# Mutations in a minibinder against chloroplast ribosomal protein L9

The target was the chloroplastic 50S ribosomal protein L9 from Rhodogorgonaceae.

Target sequence: MKKTFQIIVKQEDTPLGKIGEIKTVKLGYASNYLIPNGIAEIASEGKIAHYNMLQEKRLEQTKYIYNKALNLQKYLEIISKISIRKKVGKHQQIFGRLTEKEIAEKLIEITGKQLQKKQIVIPEIKKLGLYRITIKLTEQIDTTLILNLLSNNF

Starting binder sequence: DEEEKEIIVIMIIILAKIMNILDEIIDYLEKRSGEENEPVIKELKEIYKEVKKIHKKLLEILSQ

The predicted pose of the binder on its target:
């Protein structure tokens, strides 16, 4: 028995969803309220097919972005360590701190891939040595690298 | 061709690891300073420069 009906949302500011979304509702709700008031319309076979195509395209784009992040994660895991050389003063301390921008620029130089400083998570780095840094690739994918801060003075 | 591009990507990764290893070796030798190390350090720095040139060129080829 079929007591539900597919509709396309035509108005924002409704609990149904965004304009253009296809929802399944009870027939009476659609026929007596949603459609007469212009809140929704009947979802034709062509409009359902269009909606499904857009969803498939969105999923493909999400998969593409995710796969690119996985590939970069793989490359960074193989590289595993990077080096940055800085001038040091007393007690093997650099002048100021090592910045996220400097690390992002080094990674761009090594990988050829665009990275922004907001993707780099580091502790405060003021001395030579080894540090674990985190690179955010997507919301679900990150990776860690070892940063070796070396001196230019030697 | 796609196979050639894959090989170039692999070469880029390997060169990045070689540069990192050279940095560590150069740093180790510089910390143990002495006349016996100076000619080797110089040669390793020249090798690093050549690897970096090749690495940069491969990145440019991929961007075409």
């Amino acid at each position: 028995m079929k007591k539900t009906f597919q509709i396309i949302v035509k108005q924002e500011d409704t609990p149904l969803g965004k304009i253009g979304e296809i929802k399944t509702v009870k027939l009476g709700y659609a026929s007596n309220y949603l459609i007469p008031n212009g809140i929704a319309e009947i979802a034709s076979e062509g409009k359902i097919a269009h909606y499904n195509m857009l969803q498939e395209k969105r999923l493909e784009q999400t998969k593409y972005i995710y796969n690119k992040a996985l590939n970069l994660q793989k490359y960074l895991e193989i590289i595993s360590k990077i080096s940055i050389r800085k001038k040091v003063g007393k007690h093997q301390q650099i002048f100021g701190r090592l910045t996220e921008k400097e690390i992002a620029e080094k990674l761009i130089e090594i990988t050829g891939k665009q990275l922004q400083k907001k993707q780099i998570v580091i502790p405060e780095i003021k001395k030579l040595g080894l540090y674990r840094i985190t690179i955010k690739l997507t919301e679900q994918i990150d990776t860690t690298l070892i940063l070796n801060l070396l001196s230019n003075n030697f | 061709d796609e196979e050639e591009k894959e090989i170039i990507v692999i070469m880029i990764i390997i060169l990045a690891k070689i540069m990192n290893i050279l940095d560590e070796i150069i740093d180790y030798l510089e910390k143990r300073s002495g006349e016996e190390n100076e000619p080797v350090i110089k040669e390793l720095k020249e090798i690093y420069k050549e690897v970096k040139k090749i690495h940069k060129k491969l990145l440019e080829i991929l961007s075409q």

All structures and effects on binding described here were computed, and none was tested by experiment.

Design 1. E24->I replaced a glutamate on the binder's first helix that formed a salt bridge with target K81. Under this mutation, predicted binding was worse than for the starting design, which remained the incumbent. The complex could not be modeled with confidence, so the new contacts were unknown, but isoleucine had no charge to offer the lysine.

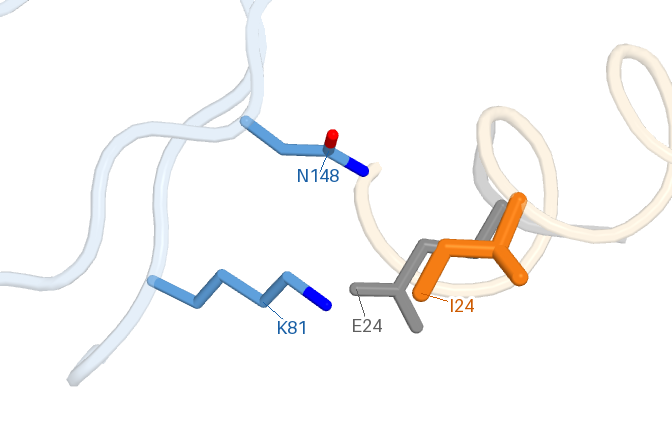
E24->I near target K81 and N148, with the old side chain gray, the new one orange and target residues blue. Only one of the repeated predictions is pictured each time, with dashes for its possible hydrogen bonds; the text counts only contacts that most of the models share.

Design 2. K17->Y changed a first-helix lysine that lay against target I78 and hydrogen-bonded to the backbone of I78 and I79. The prediction flagged a possible loss of affinity. No reliable binding geometry emerged. A rigid aromatic ring was probably a poor substitute for a flexible chain able to bring its amino group to the target's backbone.

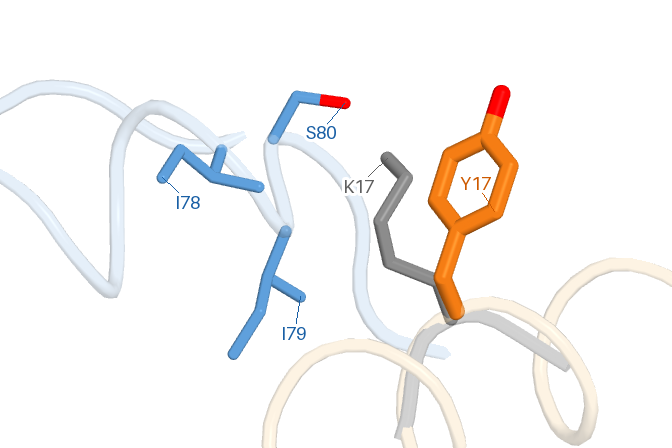
K17->Y beside target I78, I79 and S80.

Design 3. A16->M lengthened a small first-helix side chain that rested on target I79. The variant was expected to bind more weakly than the incumbent. Its placement on the target was uncertain, but alanine may have allowed a close approach that left no room for methionine.

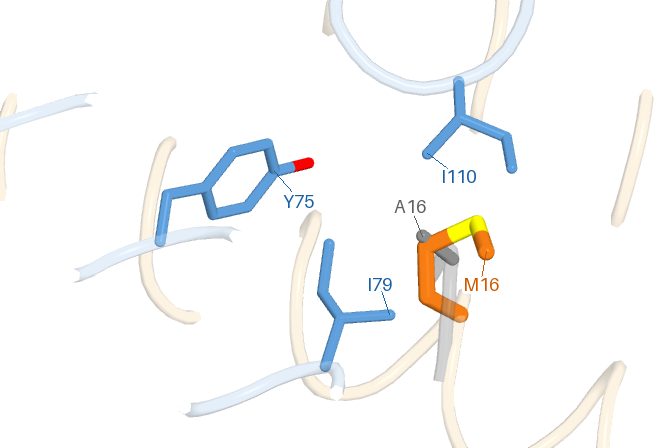
A16->M with target Y75, I79 and I110.

Design 4. I13->W put tryptophan where the binder's isoleucine had touched Y75 and I78 on a target helix. Against the target, this variant was predicted to perform far worse than the incumbent. There was no trustworthy complex to inspect. The position stayed hydrophobic, so the bulk and shape of the indole were the likelier problem.

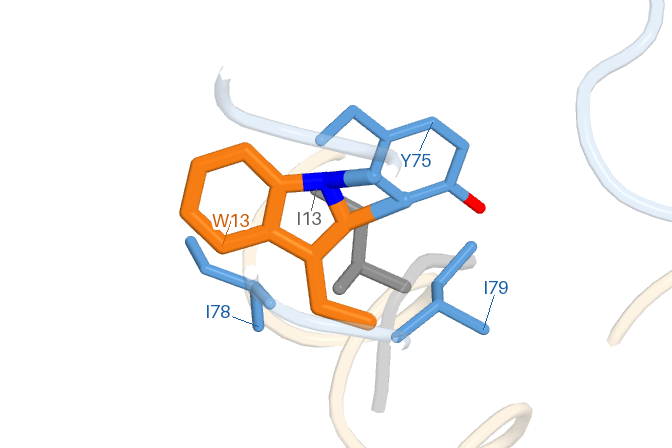
I13->W with target Y75, I78 and I79.

Design 5. L62->E placed an acid on the binder's second helix, where leucine had made no consistent contact with the target. After this mutation, the binder showed a predicted gain in affinity and became the incumbent. E62 formed a salt bridge with target K113, and that added charge pair plausibly explained the gain. Contacts on the first helix shifted too. Binder N20 moved its hydrogen bond from the backbone of target K81 to that of S83 and settled against I82. Binder E24 gained a hydrogen bond to target N148, while binder D23 stopped packing against target S83.

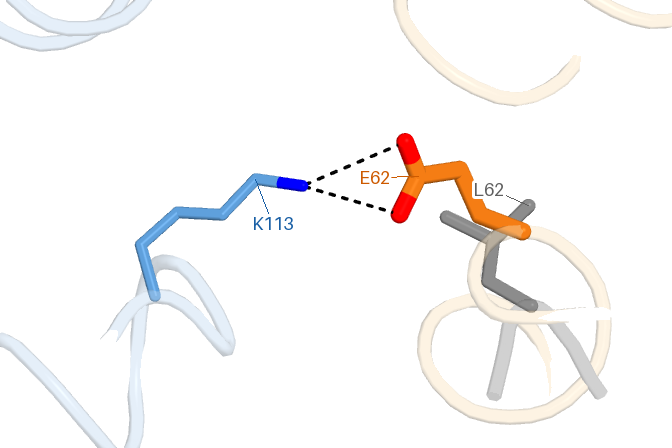
L62->E beside target K113.

Design 6. E24->R, made with E62 now in place, reversed the charge of a residue that packed and ion-paired with target K81 and hydrogen-bonded to target N148. The variant was judged likely, from the models, to bind far less avidly than the incumbent. It could not be placed reliably. Arginine presumably turned the attraction to K81 into repulsion.

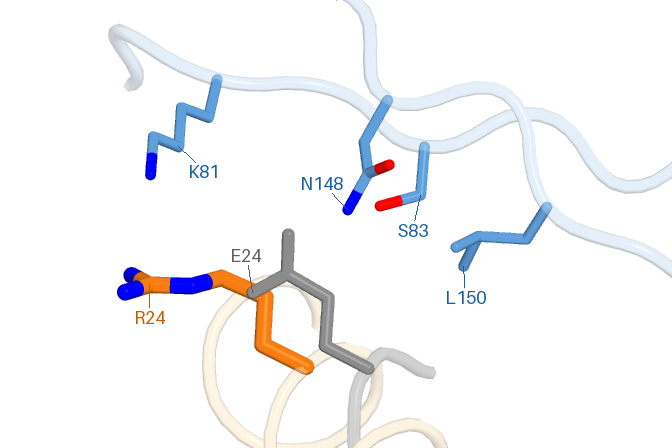
E24->R among target K81, S83, N148 and L150.

Design 7. V9->I added a carbon to the first-helix valine that leaned on target Y75. Under this mutation, predicted binding was essentially unaffected, and the incumbent kept its valine. Isoleucine met the same tyrosine and found no new partner, suggesting that either branched side chain covered the ring adequately.

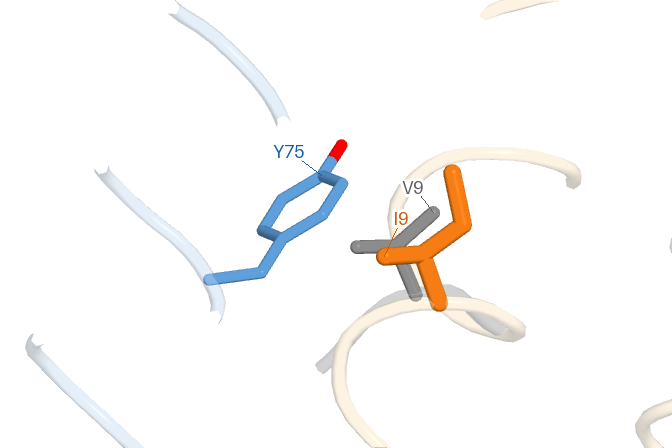
V9->I beside target Y75.

Design 8. E24->W + L59->M changed both the glutamate that engaged target K81 and N148 and a second-helix leucine lying over target G112. The pair was flagged for a large predicted loss of affinity. Neither new side chain could be located with confidence. Removal of the acid was a natural suspect given the earlier mutations there, but neither change was tested alone.

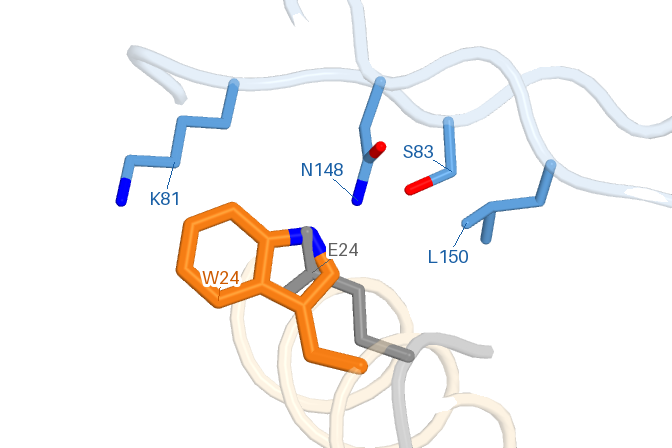
E24->W among target K81, S83, N148 and L150.

Design 9. E24->Q exchanged the carboxylate facing target K81 and N148 for a neutral amide of almost the same size. One would have expected this variant, on the calculations, to bind far more weakly than the incumbent. The modeling gave no dependable arrangement of the two chains. Because glutamine preserved the length and could still form hydrogen bonds, the result pointed to the negative charge as the property that mattered.

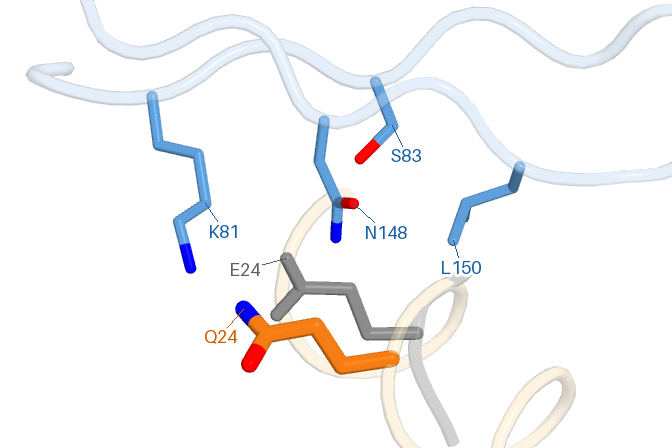
E24->Q among target K81, S83, N148 and L150.

Design 10. E24->A cut the same partner of target K81 and N148 back to a methyl group. The variant performed far worse than the incumbent in the prediction. Alanine made no lasting contact, and binder K17 lost its hydrogen bond to the backbone of target I79. Binder N20 left target I82 and the S83 backbone for the K81 backbone, and binder D23 again touched target S83. Crowding could hardly be blamed here, which strengthened the inference that position 24 needed its salt bridge.

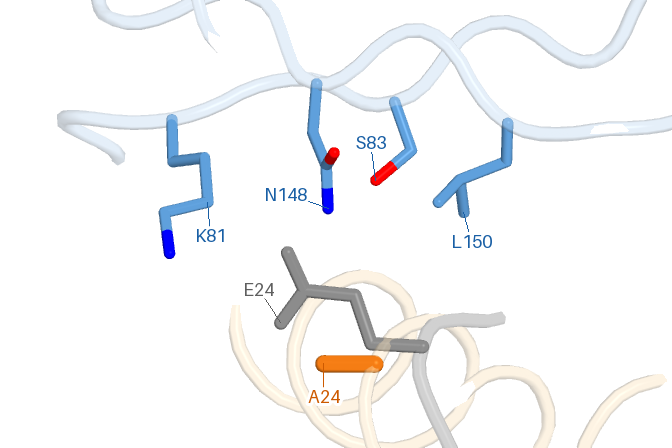
E24->A among target K81, S83, N148 and L150.

Design 11. L59->I moved the branch point of the binder side chain that covered G112, in a target loop. After the mutation, computed affinity was roughly level with the incumbent's, and leucine was retained. Isoleucine still lay against G112, so this contact apparently tolerated either shape.

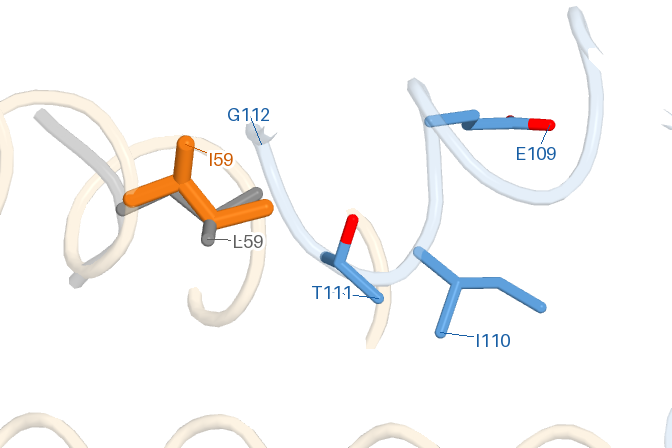
L59->I near target E109, I110, T111 and G112.

Design 12. I26->E introduced an acid at a first-helix position that had only grazed target R85. The variant was predicted to bind about as well as the incumbent and was not carried forward. E26 did form a salt bridge with R85, so the contacts alone did not explain the lack of gain. Binder D23 and E30 already paired with that arginine, and another acid may have had little to add.

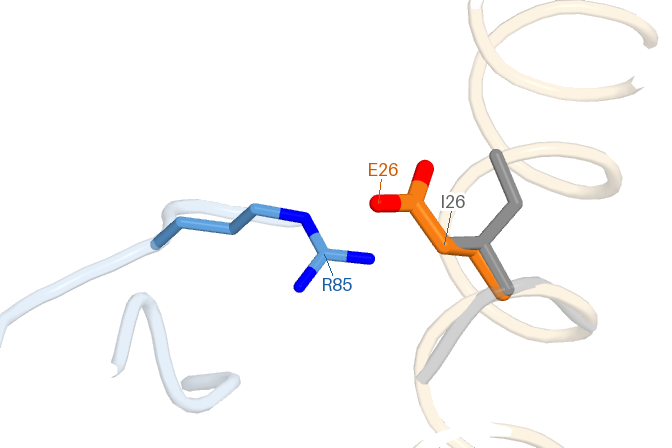
I26->E beside target R85.

Design 13. K52->E reversed the charge of a second-helix lysine that formed a salt bridge with target E109. Under this mutation, modeled binding was far worse. The two glutamates now sat close together, probably repelling each other. The disturbance reached the first helix, where binder K17 lost its bond to the backbone of target I79, and binder N20 traded target I82 and the S83 backbone for the K81 backbone.

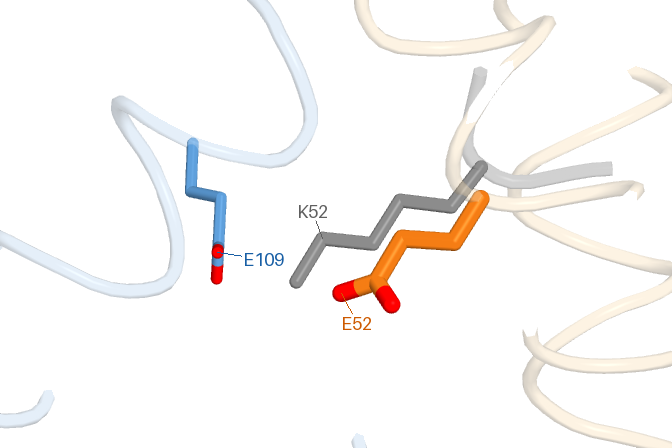
K52->E beside target E109.

Design 14. H55->S shortened a second-helix residue that both packed against target I110 and hydrogen-bonded to its backbone. The calculation flagged a possible drop in affinity relative to the incumbent. Serine kept neither interaction, presumably because its hydroxyl could not reach as far as the imidazole. Binder K17 also lost its packing against target I79, and binder N20 again slipped from target I82 and the S83 backbone to the K81 backbone.

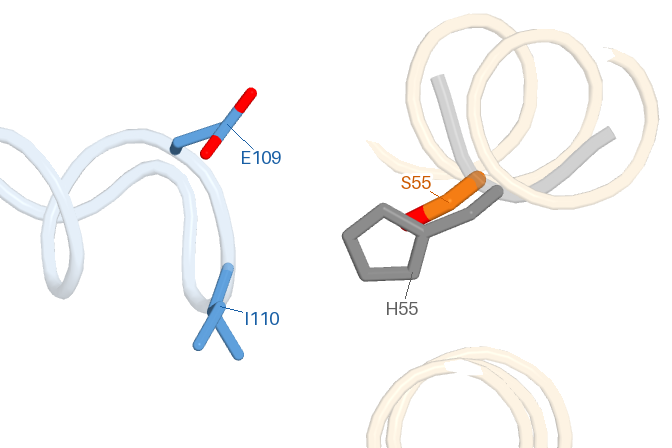
H55->S near target E109 and I110.

Design 15. D27->G removed a first-helix side chain that rested on L150, in a target strand. This variant was expected to bind much more weakly than the incumbent. Glycine lost L150 and merely brushed target R85. Binder N20 and D23 reverted to their starting contacts, and binder K17 no longer packed against target I79. Both the missing side chain and glycine's tendency to destabilize helices could have contributed.

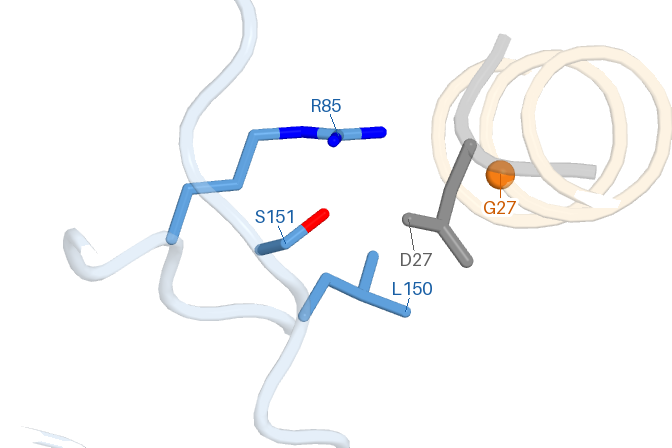
D27->G near target R85, L150 and S151.

Design 16. V9->I + S63->A revisited the binder's contact with target Y75 and also changed a serine near its C terminus that had no regular partner on the target. The variant's predicted performance was on par with the incumbent's, and neither mutation was kept. I9 touched Y75 as before, while A63 stayed out of the interface and seemed to add nothing.

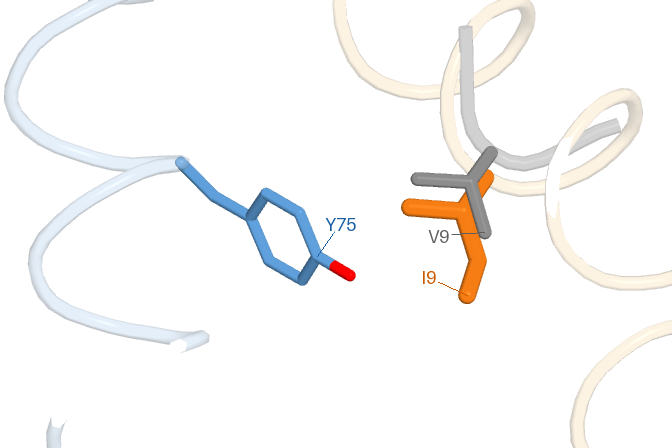
The V9->I mutation of this pair beside target Y75.

Design 17. I13->L changed the branching, but not the size, of the binder residue that sat on target Y75 and I78. After this mutation, the binder showed a computed gain in affinity and became the incumbent, now carrying L13 and E62. Leucine kept both contacts and also reached target I79, while binder K17 gained a hydrogen bond to target S80. Taken with the tryptophan result, this suggested that the patch rewarded a well-fitted aliphatic shape over sheer bulk.

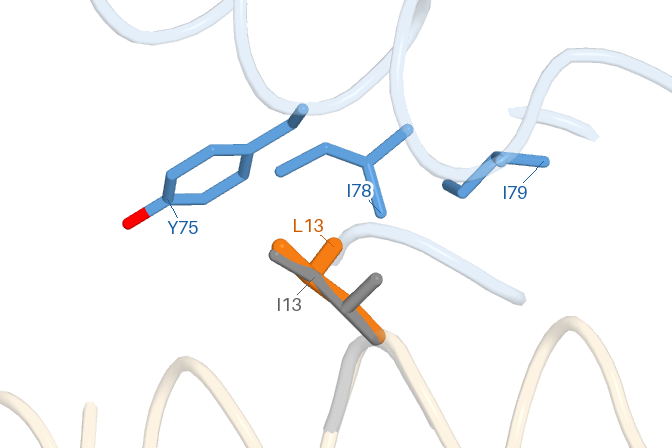
I13->L with target Y75, I78 and I79.

Design 18. V9->I + N20->V combined the mutation facing target Y75 with replacement of an asparagine that packed against target I82 and hydrogen-bonded to the backbone and side chain of S83. The variant was predicted to bind more avidly than the incumbent and replaced it. I9 stayed on Y75, V20 packed against target K81 and I82, and binder D23 gained packing and a hydrogen bond with target S83. Valine may have fitted the strand's nonpolar surface while D23 took over the polar role. V9->I alone had been neutral, which hinted at N20->V, but that test preceded L13, so the gain could only be assigned to the pair.

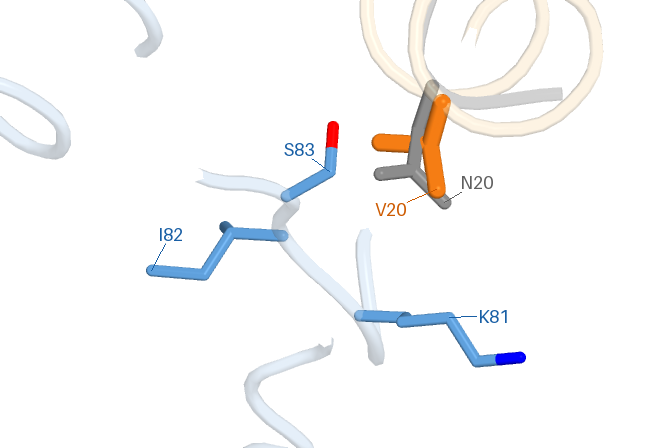
N20->V with target K81, I82 and S83.

Design 18 was the best overall. It carried V9->I + I13->L + N20->V + L62->E, had a confidently modeled interface, and was predicted to bind far better than the starting design.

Final binder sequence: DEEEKEIIIIMILILAKIMVILDEIIDYLEKRSGEENEPVIKELKEIYKEVKKIHKKLLEIESQ

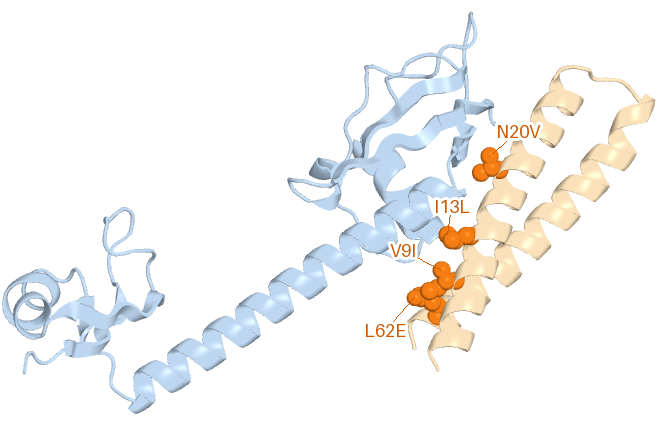
The final complex, with the target pale blue, the binder pale orange and side chains that differ from the start as orange spheres.

The predictions favored a first helix that laid small or medium aliphatic side chains against target Y75, I78 and I79: valine or isoleucine at binder position 9, leucine at 13 and alanine at 16. Beside them, lysine at 17 supplied hydrogen bonds to the target's backbone. Valine at 20, introduced together with I9, continued the packing onto target K81 and I82.

Further along that helix, the models favored acids. Binder E24, paired with target K81 and N148, tolerated none of the replacements tried. Binder D23 and E30 engaged target R85, although neither was mutated, and binder D27 covered target L150. On the second helix, the preferred residues were lysine at 52 opposite target E109, histidine at 55 against target I110, and glutamate at 62 opposite target K113.

The predictions argued against large aromatics at binder positions 13 and 17, a long side chain at 16, loss of the negative charge at 24, glycine at 27, an acid at 52 and a short side chain at 55. An added salt bridge was favored when it recruited a new target partner, K113, but brought no evident benefit at the already paired R85.